The target is bacterial thioredoxin, a small protein that reduces disulfide bonds. The site is a patch made mostly of loops, and the binder is a nanobody.

Target sequence: MATIDVTDSTFEATVLKSDKPVLVDFWADWCGPCKQLSPVVEELSDKYEGQMVFAKIDTNANTATPMNYQVMALPTLLVFKDGQVVNQITGATTKAKLVQAIEGSL

Starting nanobody: QVQLVESGGGLVQAGGSLRLSCAASGFTFSDSVFHWYRQAPGKEREWVAAINWSSGSTHYADSVKGRFTISRDNAKNTVYLQMNSLKPEDTAVYYCNVWRRIGGWYHLLYWGQGTQVTVSS

Predicted starting complex, target first:
Amino acid sequence: MATIDVTDSTFEATVLKSDKPVLVDFWADWCGPCKQLSPVVEELSDKYEGQMVFAKIDTNANTATPMNYQVMALPTLLVFKDGQVVNQITGATTKAKLVQAIEGSL
Amino acid sequence: QVQLVESGGGLVQAGGSLRLSCAASGFTFSDSVFHWYRQAPGKEREWVAAINWSSGSTHYADSVKGRFTISRDNAKNTVYLQMNSLKPEDTAVYYCNVWRRIGGWYHLLYWGQGTQVTVSS
Repeated sequence: MATIDVTDSTFEATVLKSDKPVLVDFWADWCGPCKQLSPVVEELSDKYEGQMVFAKIDTNANTATPMNYQVMALPTLLVFKDGQVVNQITGATTKAKLVQAIEGSL
Repeated sequence: QVQLVESGGGLVQAGGSLRLSCAASGFTFSDSVFHWYRQAPGKEREWVAAINWSSGSTHYADSVKGRFTISRDNAKNTVYLQMNSLKPEDTAVYYCNVWRRIGGWYHLLYWGQGTQVTVSS
């Protein structure tokens, strides 16, 4: 399994303090487009294993992190590098756009 | 202007029932997902339930499945949360919010101000 489930309590250690760039997938089970995107993110997590950490956070169970990063649309993907947001993809996206964002953040 | 007004909170004994209402106005409800959240003293806000206005599909947190029912009334532009078999741990301020689908994905539109539910043993 290449994606990591993170929570409000594990976010700092897994995402902010990572030695590698981290892509964070903000999702919810009521969000059809989020569920459609999930397999694509999982595929890319395998492709970029060792170069980027892929995390996902359930916004139903974890409300603080989405608020702290002003996530007001779903799906939203944030890319972190050295503890800072360096890219954001909001809304519907394609595998090609995700690859571009990942490659630009490596 | 978008408004969400919660009501129906109060004091109820354990094992009892209560129905919360979220009256909505100021926007077109199609392609909206309404939610109930709650926040107990000293805890983070937690998601409770969601309903897609158009399809009527519902989603529930595991902690409330089988006890709570989210529903809507088209004529009154109102979302309800029917809470049965209440427990002291259900004590919280209950909030509704709405997400609207625009361009194929969801945007948070508005939070209500909340209504207090207190369940005594």

Numbering runs sequentially along each chain, not by an antibody scheme. The site covers target Asp29 to Pro33, Asn60, Thr63, Ala64, Met72 to Pro75 and Thr90 to Ala92. At the start, all three of the nanobody's binding loops (CDRs) meet target Trp30, CDR3 also reaches target Met72 to Leu74, Gly91 and Ala92, and the framework touches target Asn60 and Thr63.

All structures and binding effects here are computed, not measured. Each variant is compared with the template, the best design so far.

How would you characterise the impact of p.Ser57Asp with p.Leu108Asn on the bound state?

Result: The modelled bound state is stabilised, and both swaps enter the template. In CDR3, Asn108 keeps leucine's packing and backbone hydrogen bond with target Met72. Position 57, in CDR2, has no lasting contact either way, and binder Glu44 now lies near the like-charged target Asp8. These contacts do not explain the gain, and neither swap can be credited alone.

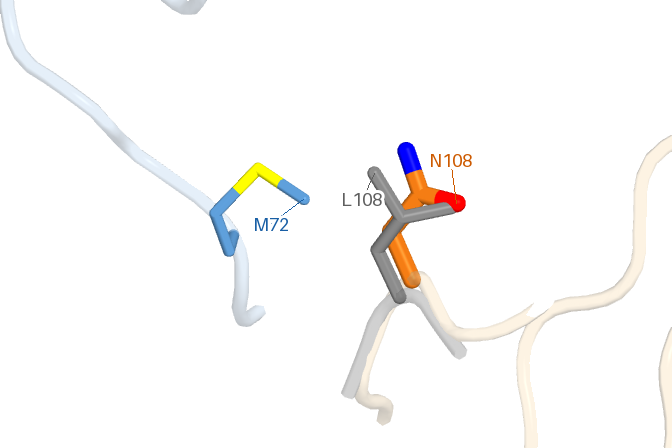
The p.Leu108Asn swap beside target Met72, with the old side chain gray, the new one orange and the target blue. Dashes in these pictures mark polar contacts in a single prediction; a bond that most other predictions lack is treated as absent in the text.

In terms of binding, is p.His59Glu an improvement or a regression over the template?

Result: A large predicted regression, so histidine stays. In CDR2, His59 rests against target Asp29 and Trp30, whereas the glutamate variant cannot be placed reliably. Trading a ring for a negative charge beside an aspartate is a plausible cause.

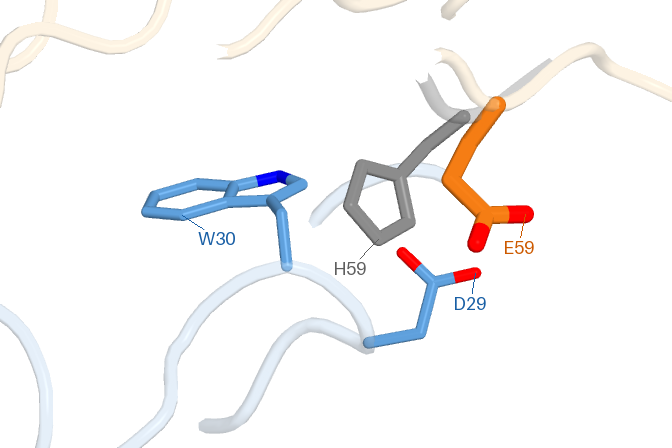
The p.His59Glu swap with target Asp29 and Trp30.

What does p.His59Arg with p.Tyr106Val do to affinity for the target?

Result: It sharply lowers predicted affinity, and neither swap is kept. Binder Arg59 forms a salt bridge with target Asp29 in place of histidine's packing. In CDR3, Tyr106 lies against target Trp30, Cys31 and Pro33 and bonds to the backbone of Leu74; valine meets only target Gly91. The nanobody shifts, its His35 gaining a hydrogen bond to target Asn60 and its Asn108 losing packing against target Met72. Either swap could be responsible.

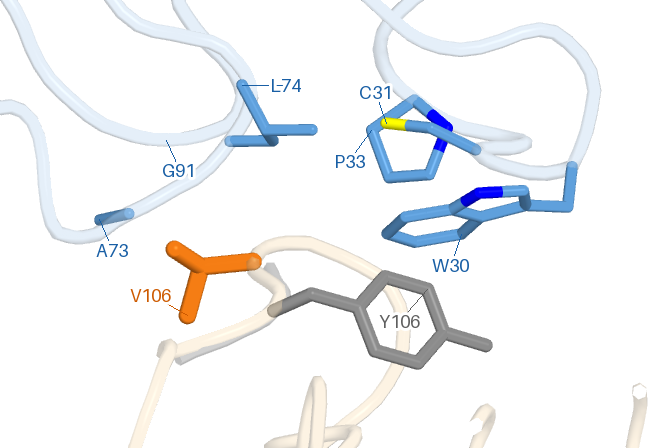
The p.Tyr106Val swap with target Trp30, Cys31, Pro33, Leu74 and Gly91.

Is binding preserved in the p.Arg100Lys variant?

Result: Predicted binding is preserved and improved, so Lys100 joins the template. Both side chains are positive, and neither makes a persistent target contact from this CDR3 position, leaving the gain unexplained.

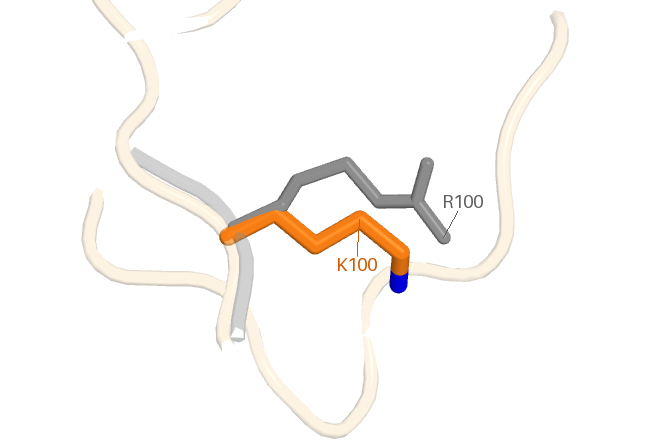
The p.Arg100Lys swap, with no target residue near enough to draw.

Does p.Tyr106Arg leave binding intact?

Result: No, it severely impairs predicted binding, and tyrosine stays. The variant has no dependable placement on the target. A flexible, charged side chain probably suits the largely nonpolar surface of target Trp30, Cys31 and Pro33 less well than an aromatic ring does.

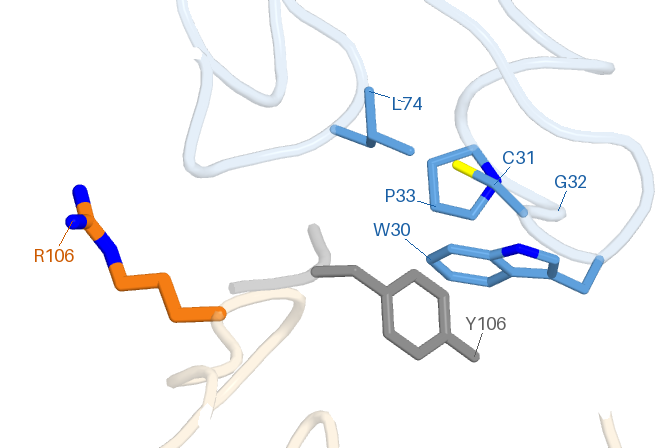
The p.Tyr106Arg swap laid onto the template's pose, with target Trp30 to Pro33 and Leu74.

How does p.Asn108Asp affect the bound state?

Result: The modelled bound state is strongly destabilised, and asparagine stays. Binder Asn108 pairs backbones with target Met72, while the aspartate variant's placement is uncertain. The two side chains are similar in size, so a negative charge beside the nonpolar methionine is the likelier problem.

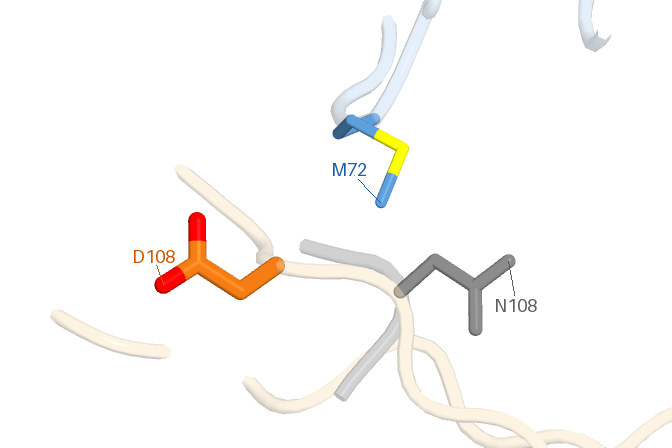
The p.Asn108Asp swap with target Met72.

Is p.Gly104Ile an improvement or a regression?

Result: A large regression in predicted binding, so glycine remains. In CDR3, Gly104 only grazes target Pro33. Isoleucine adds packing against target Ala92, but binder His59 loses a hydrogen bond to target Asp29. The loop may need glycine's flexibility or small size.

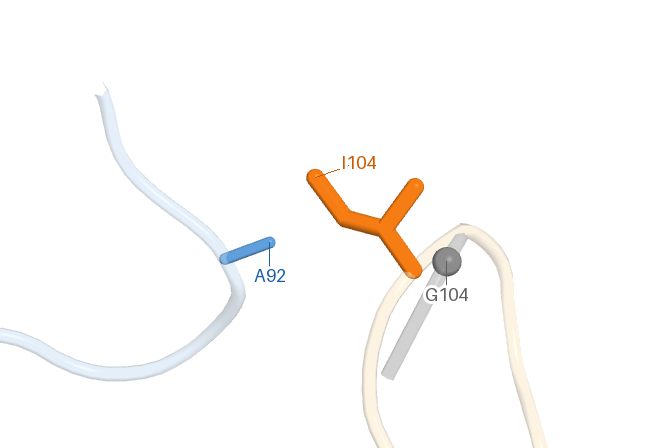
The p.Gly104Ile swap with target Ala92.

What does p.Trp105Ala do to affinity?

Result: It greatly raises predicted affinity, and Ala105 enters the template. Tryptophan at this CDR3 position presses against target Gly91 and Ala92, whereas alanine merely brushes target Leu74, Thr90 and Gly91. Its neighbours gain, however: binder Gly104 forms a backbone hydrogen bond with target Ala92, and binder His107 settles against target Ala73. Removing bulk seems to let the loop sit closer.

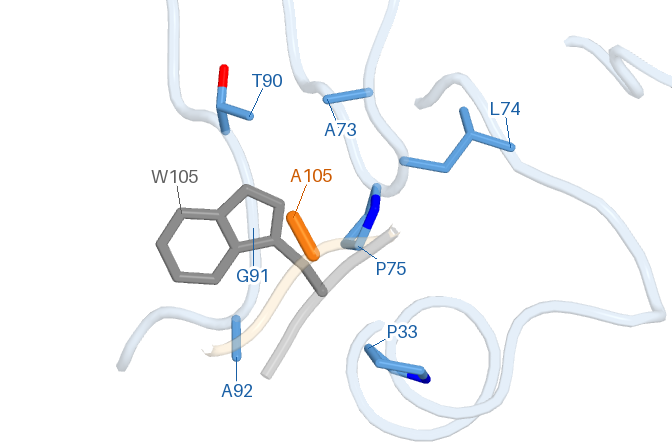
The p.Trp105Ala swap with target Pro33, Ala73 to Pro75 and Thr90 to Ala92.

Is binding preserved with p.Arg101Leu and p.His107Phe together?

Result: Yes, predicted binding is essentially preserved, and the template is unchanged. In CDR3, Phe107 lies against target Ala73 as histidine does, suggesting that either ring serves. Binder Leu101 only skims target Pro33, where arginine makes fuller contact.

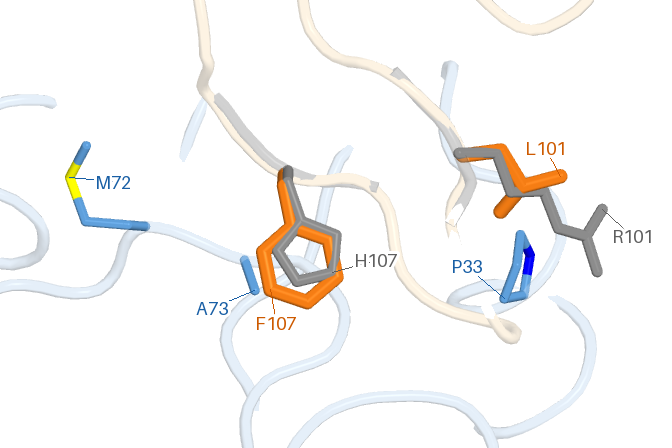
The p.Arg101Leu and p.His107Phe swaps with target Pro33, Met72 and Ala73.

Does p.Ala105Leu leave binding intact?

Result: No, predicted binding falls steeply, and alanine stays. Leucine packs against target Pro75, Thr90 and Gly91, but binder His107 loses its hold on target Ala73. The larger side chain may gain its contacts at the expense of the loop's fit.

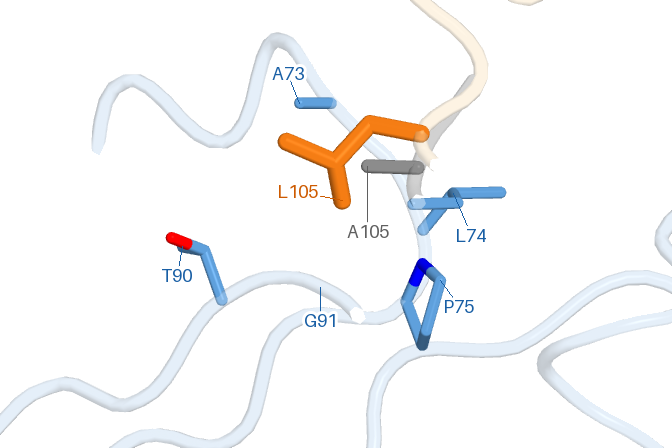
The p.Ala105Leu swap with target Ala73 to Pro75, Thr90 and Gly91.

What is the impact of p.Ala50Leu with p.His107Tyr on the bound state?

Result: The modelled complex is greatly destabilised, and both swaps are dropped. Position 50, in CDR2, still meets target Trp30, and binder position 107 still meets target Ala73. Framework Tyr37 gains contact with target Thr63, but binder His59 comes away from target Asp29 and Trp30. Leucine may crowd that histidine, though its effect is not isolated.

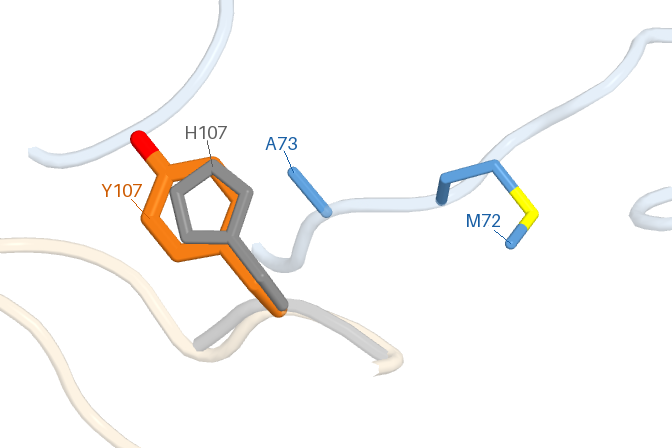
The p.His107Tyr swap with target Met72 and Ala73.

Is p.Val33Ala with p.Arg101Gly an improvement or a regression?

Result: A large predicted regression, so neither is kept. Shortening these side chains removes the contact of CDR1 Val33 with target Trp30 and that of CDR3 Arg101 with target Pro33. Binder Ala50 and His59 also lose packing against target Trp30 and Asp29, respectively. Thinner coverage of this patch probably accounts for the drop.

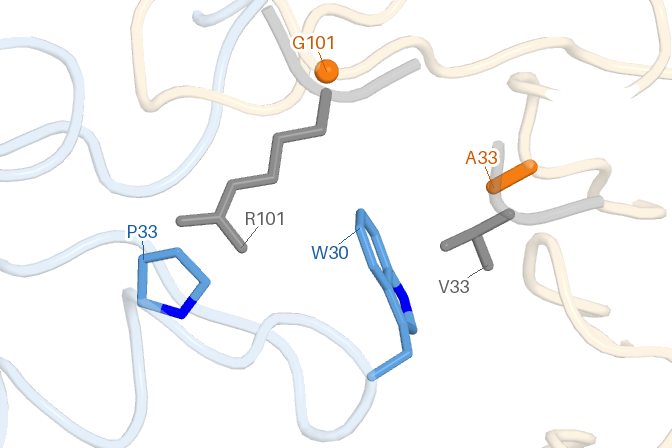
The p.Val33Ala and p.Arg101Gly swaps with target Trp30 and Pro33.

What does p.Ala105Gly with p.Leu109Gln do to affinity?

Result: It greatly lowers predicted affinity, and the template stands. Glycine, like alanine, touches the target lightly, and CDR3 position 109 has no stable contact before or after. Yet the backbone bond from binder Gly104 to target Ala92 disappears. Consecutive glycines may leave the loop too loose, although the glutamine could also contribute.

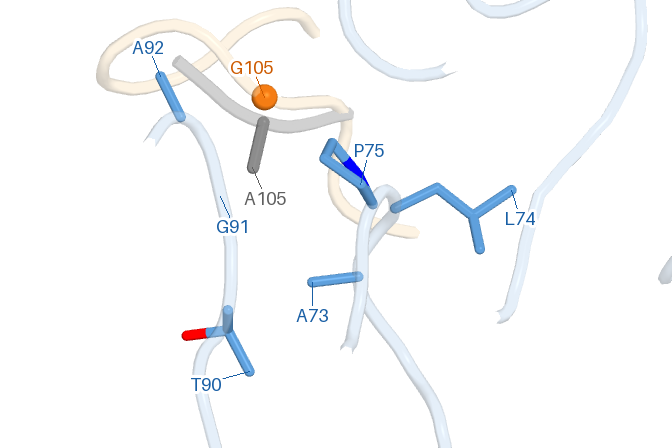
The p.Ala105Gly swap with target Ala73 to Pro75 and Thr90 to Ala92.

Is binding preserved in the p.Ala105Ile variant?

Result: No, predicted binding is reduced, so alanine remains. Isoleucine rests on target Thr90 and Gly91, but binder Gly104 loses its bond to target Ala92. Binder Ala50 and Arg101 also lose packing against target Trp30 and Pro33, respectively. The branched side chain may push the loop out of position.

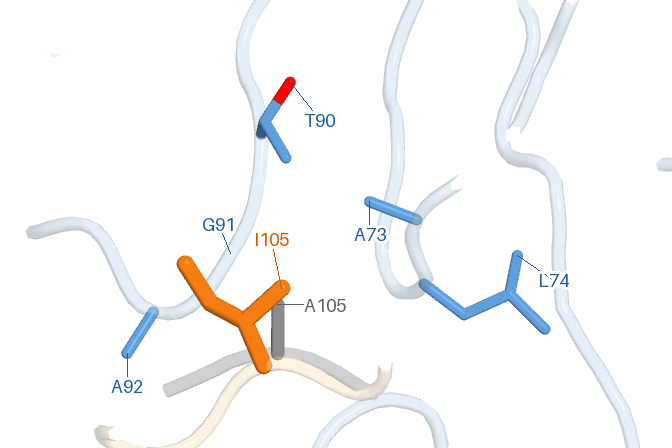
The p.Ala105Ile swap with target Ala73, Leu74 and Thr90 to Ala92.

Does p.His59Lys with p.Tyr106Leu leave binding intact?

Result: No, predicted binding is badly impaired, and both swaps are dropped. Binder Lys59 still meets target Asp29 and Trp30 but sits near the positive target Lys35. Binder Leu106 keeps tyrosine's contacts except with target Pro33, which binder Arg101 also loses, while framework Trp47 gains contact with target Trp30. Charge repulsion, the uncovered proline or both could explain the drop.

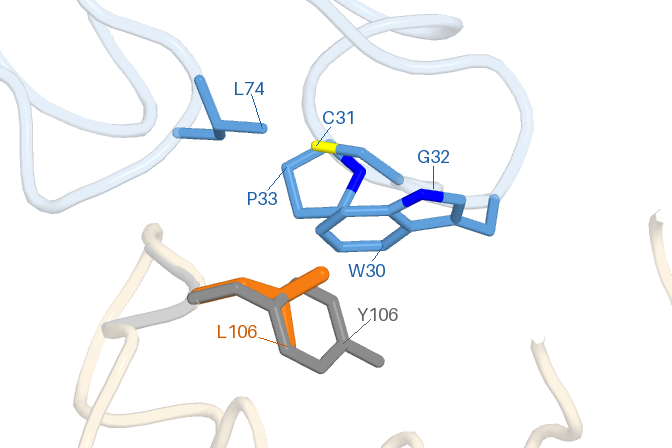
The p.Tyr106Leu swap with target Trp30 to Pro33 and Leu74.

How would you characterise the impact of p.Ala105Phe on the bound state?

Result: The modelled bound state is destabilised, and alanine stays. The ring lies against target Ala73, Thr90 and Gly91, but binder Gly104 and His107 lose the contacts they gained when alanine replaced tryptophan. Bulk again appears to hold the loop away.

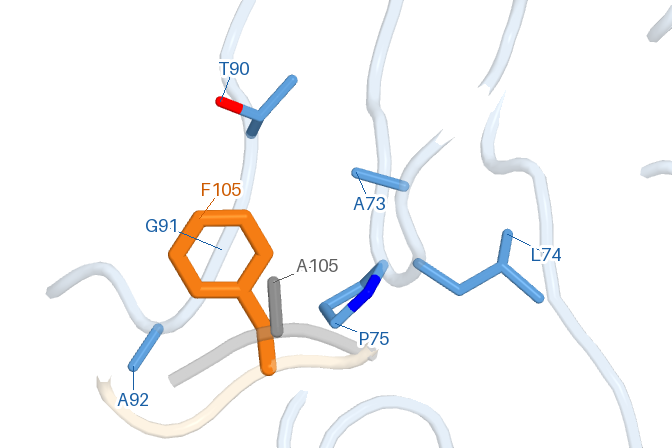
The p.Ala105Phe swap with target Ala73 to Pro75 and Thr90 to Ala92.

Is p.Ala105Phe with p.Asn108Pro an improvement or a regression?

Result: A large predicted regression, so the template stands. Binder Phe105 spreads over target Ala73 to Pro75, Thr90 and Gly91, and binder Gly104 again loses its backbone bond. Proline has no backbone NH to donate, which may be why position 108 loses its hydrogen bond to target Met72. It hardly reaches that methionine, and binder Trp99 loses its packing there too. Since phenylalanine alone costs less, proline probably adds to the damage.

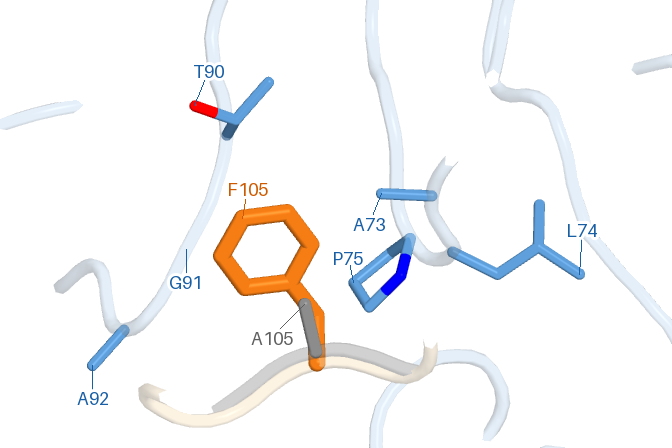
The p.Ala105Phe swap in this paired variant, with target Ala73 to Pro75 and Thr90 to Ala92.

The best design overall carries p.Ser57Asp, p.Arg100Lys, p.Trp105Ala and p.Leu108Asn. It is predicted to bind far better than the start, and its interface is modelled with confidence.

Final nanobody: QVQLVESGGGLVQAGGSLRLSCAASGFTFSDSVFHWYRQAPGKEREWVAAINWSSGDTHYADSVKGRFTISRDNAKNTVYLQMNSLKPEDTAVYYCNVWKRIGGAYHNLYWGQGTQVTVSS

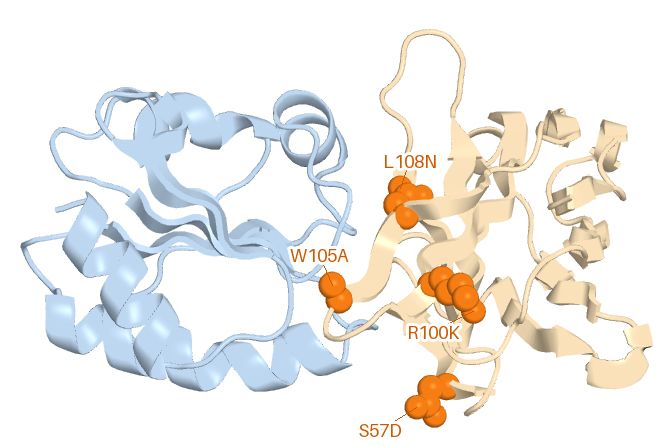
The final complex, with the target pale blue, the binder pale orange and side chains that differ from the start as orange spheres.

The predictions favor a binder that surrounds target Trp30, here with its own Val33, His35, Ala50, His59, Trp99 and Tyr106, and covers target Pro33 with its Tyr106 and Arg101. Histidine at 59 and tyrosine at 106 are preferred, as every variant replacing either ring fares much worse, though several carry a second swap. The framework adds support, with Arg45 on target Thr63 and Trp47 on target Asn60.

They also favor a CDR3 whose backbone bonds directly to the target's, from binder Gly104, Tyr106 and Asn108 to target Ala92, Leu74 and Met72, respectively. That arrangement appears to suit glycine at 104, alanine at 105 and an uncharged residue at 108, with histidine or phenylalanine acceptable at 107. The things to avoid are charged replacements at 59 or 106, bulk at 104 or 105, and aspartate or proline at 108. Paired swaps warn, less certainly, against enlarging 50, trimming 33 and 101, or reducing 105 to glycine.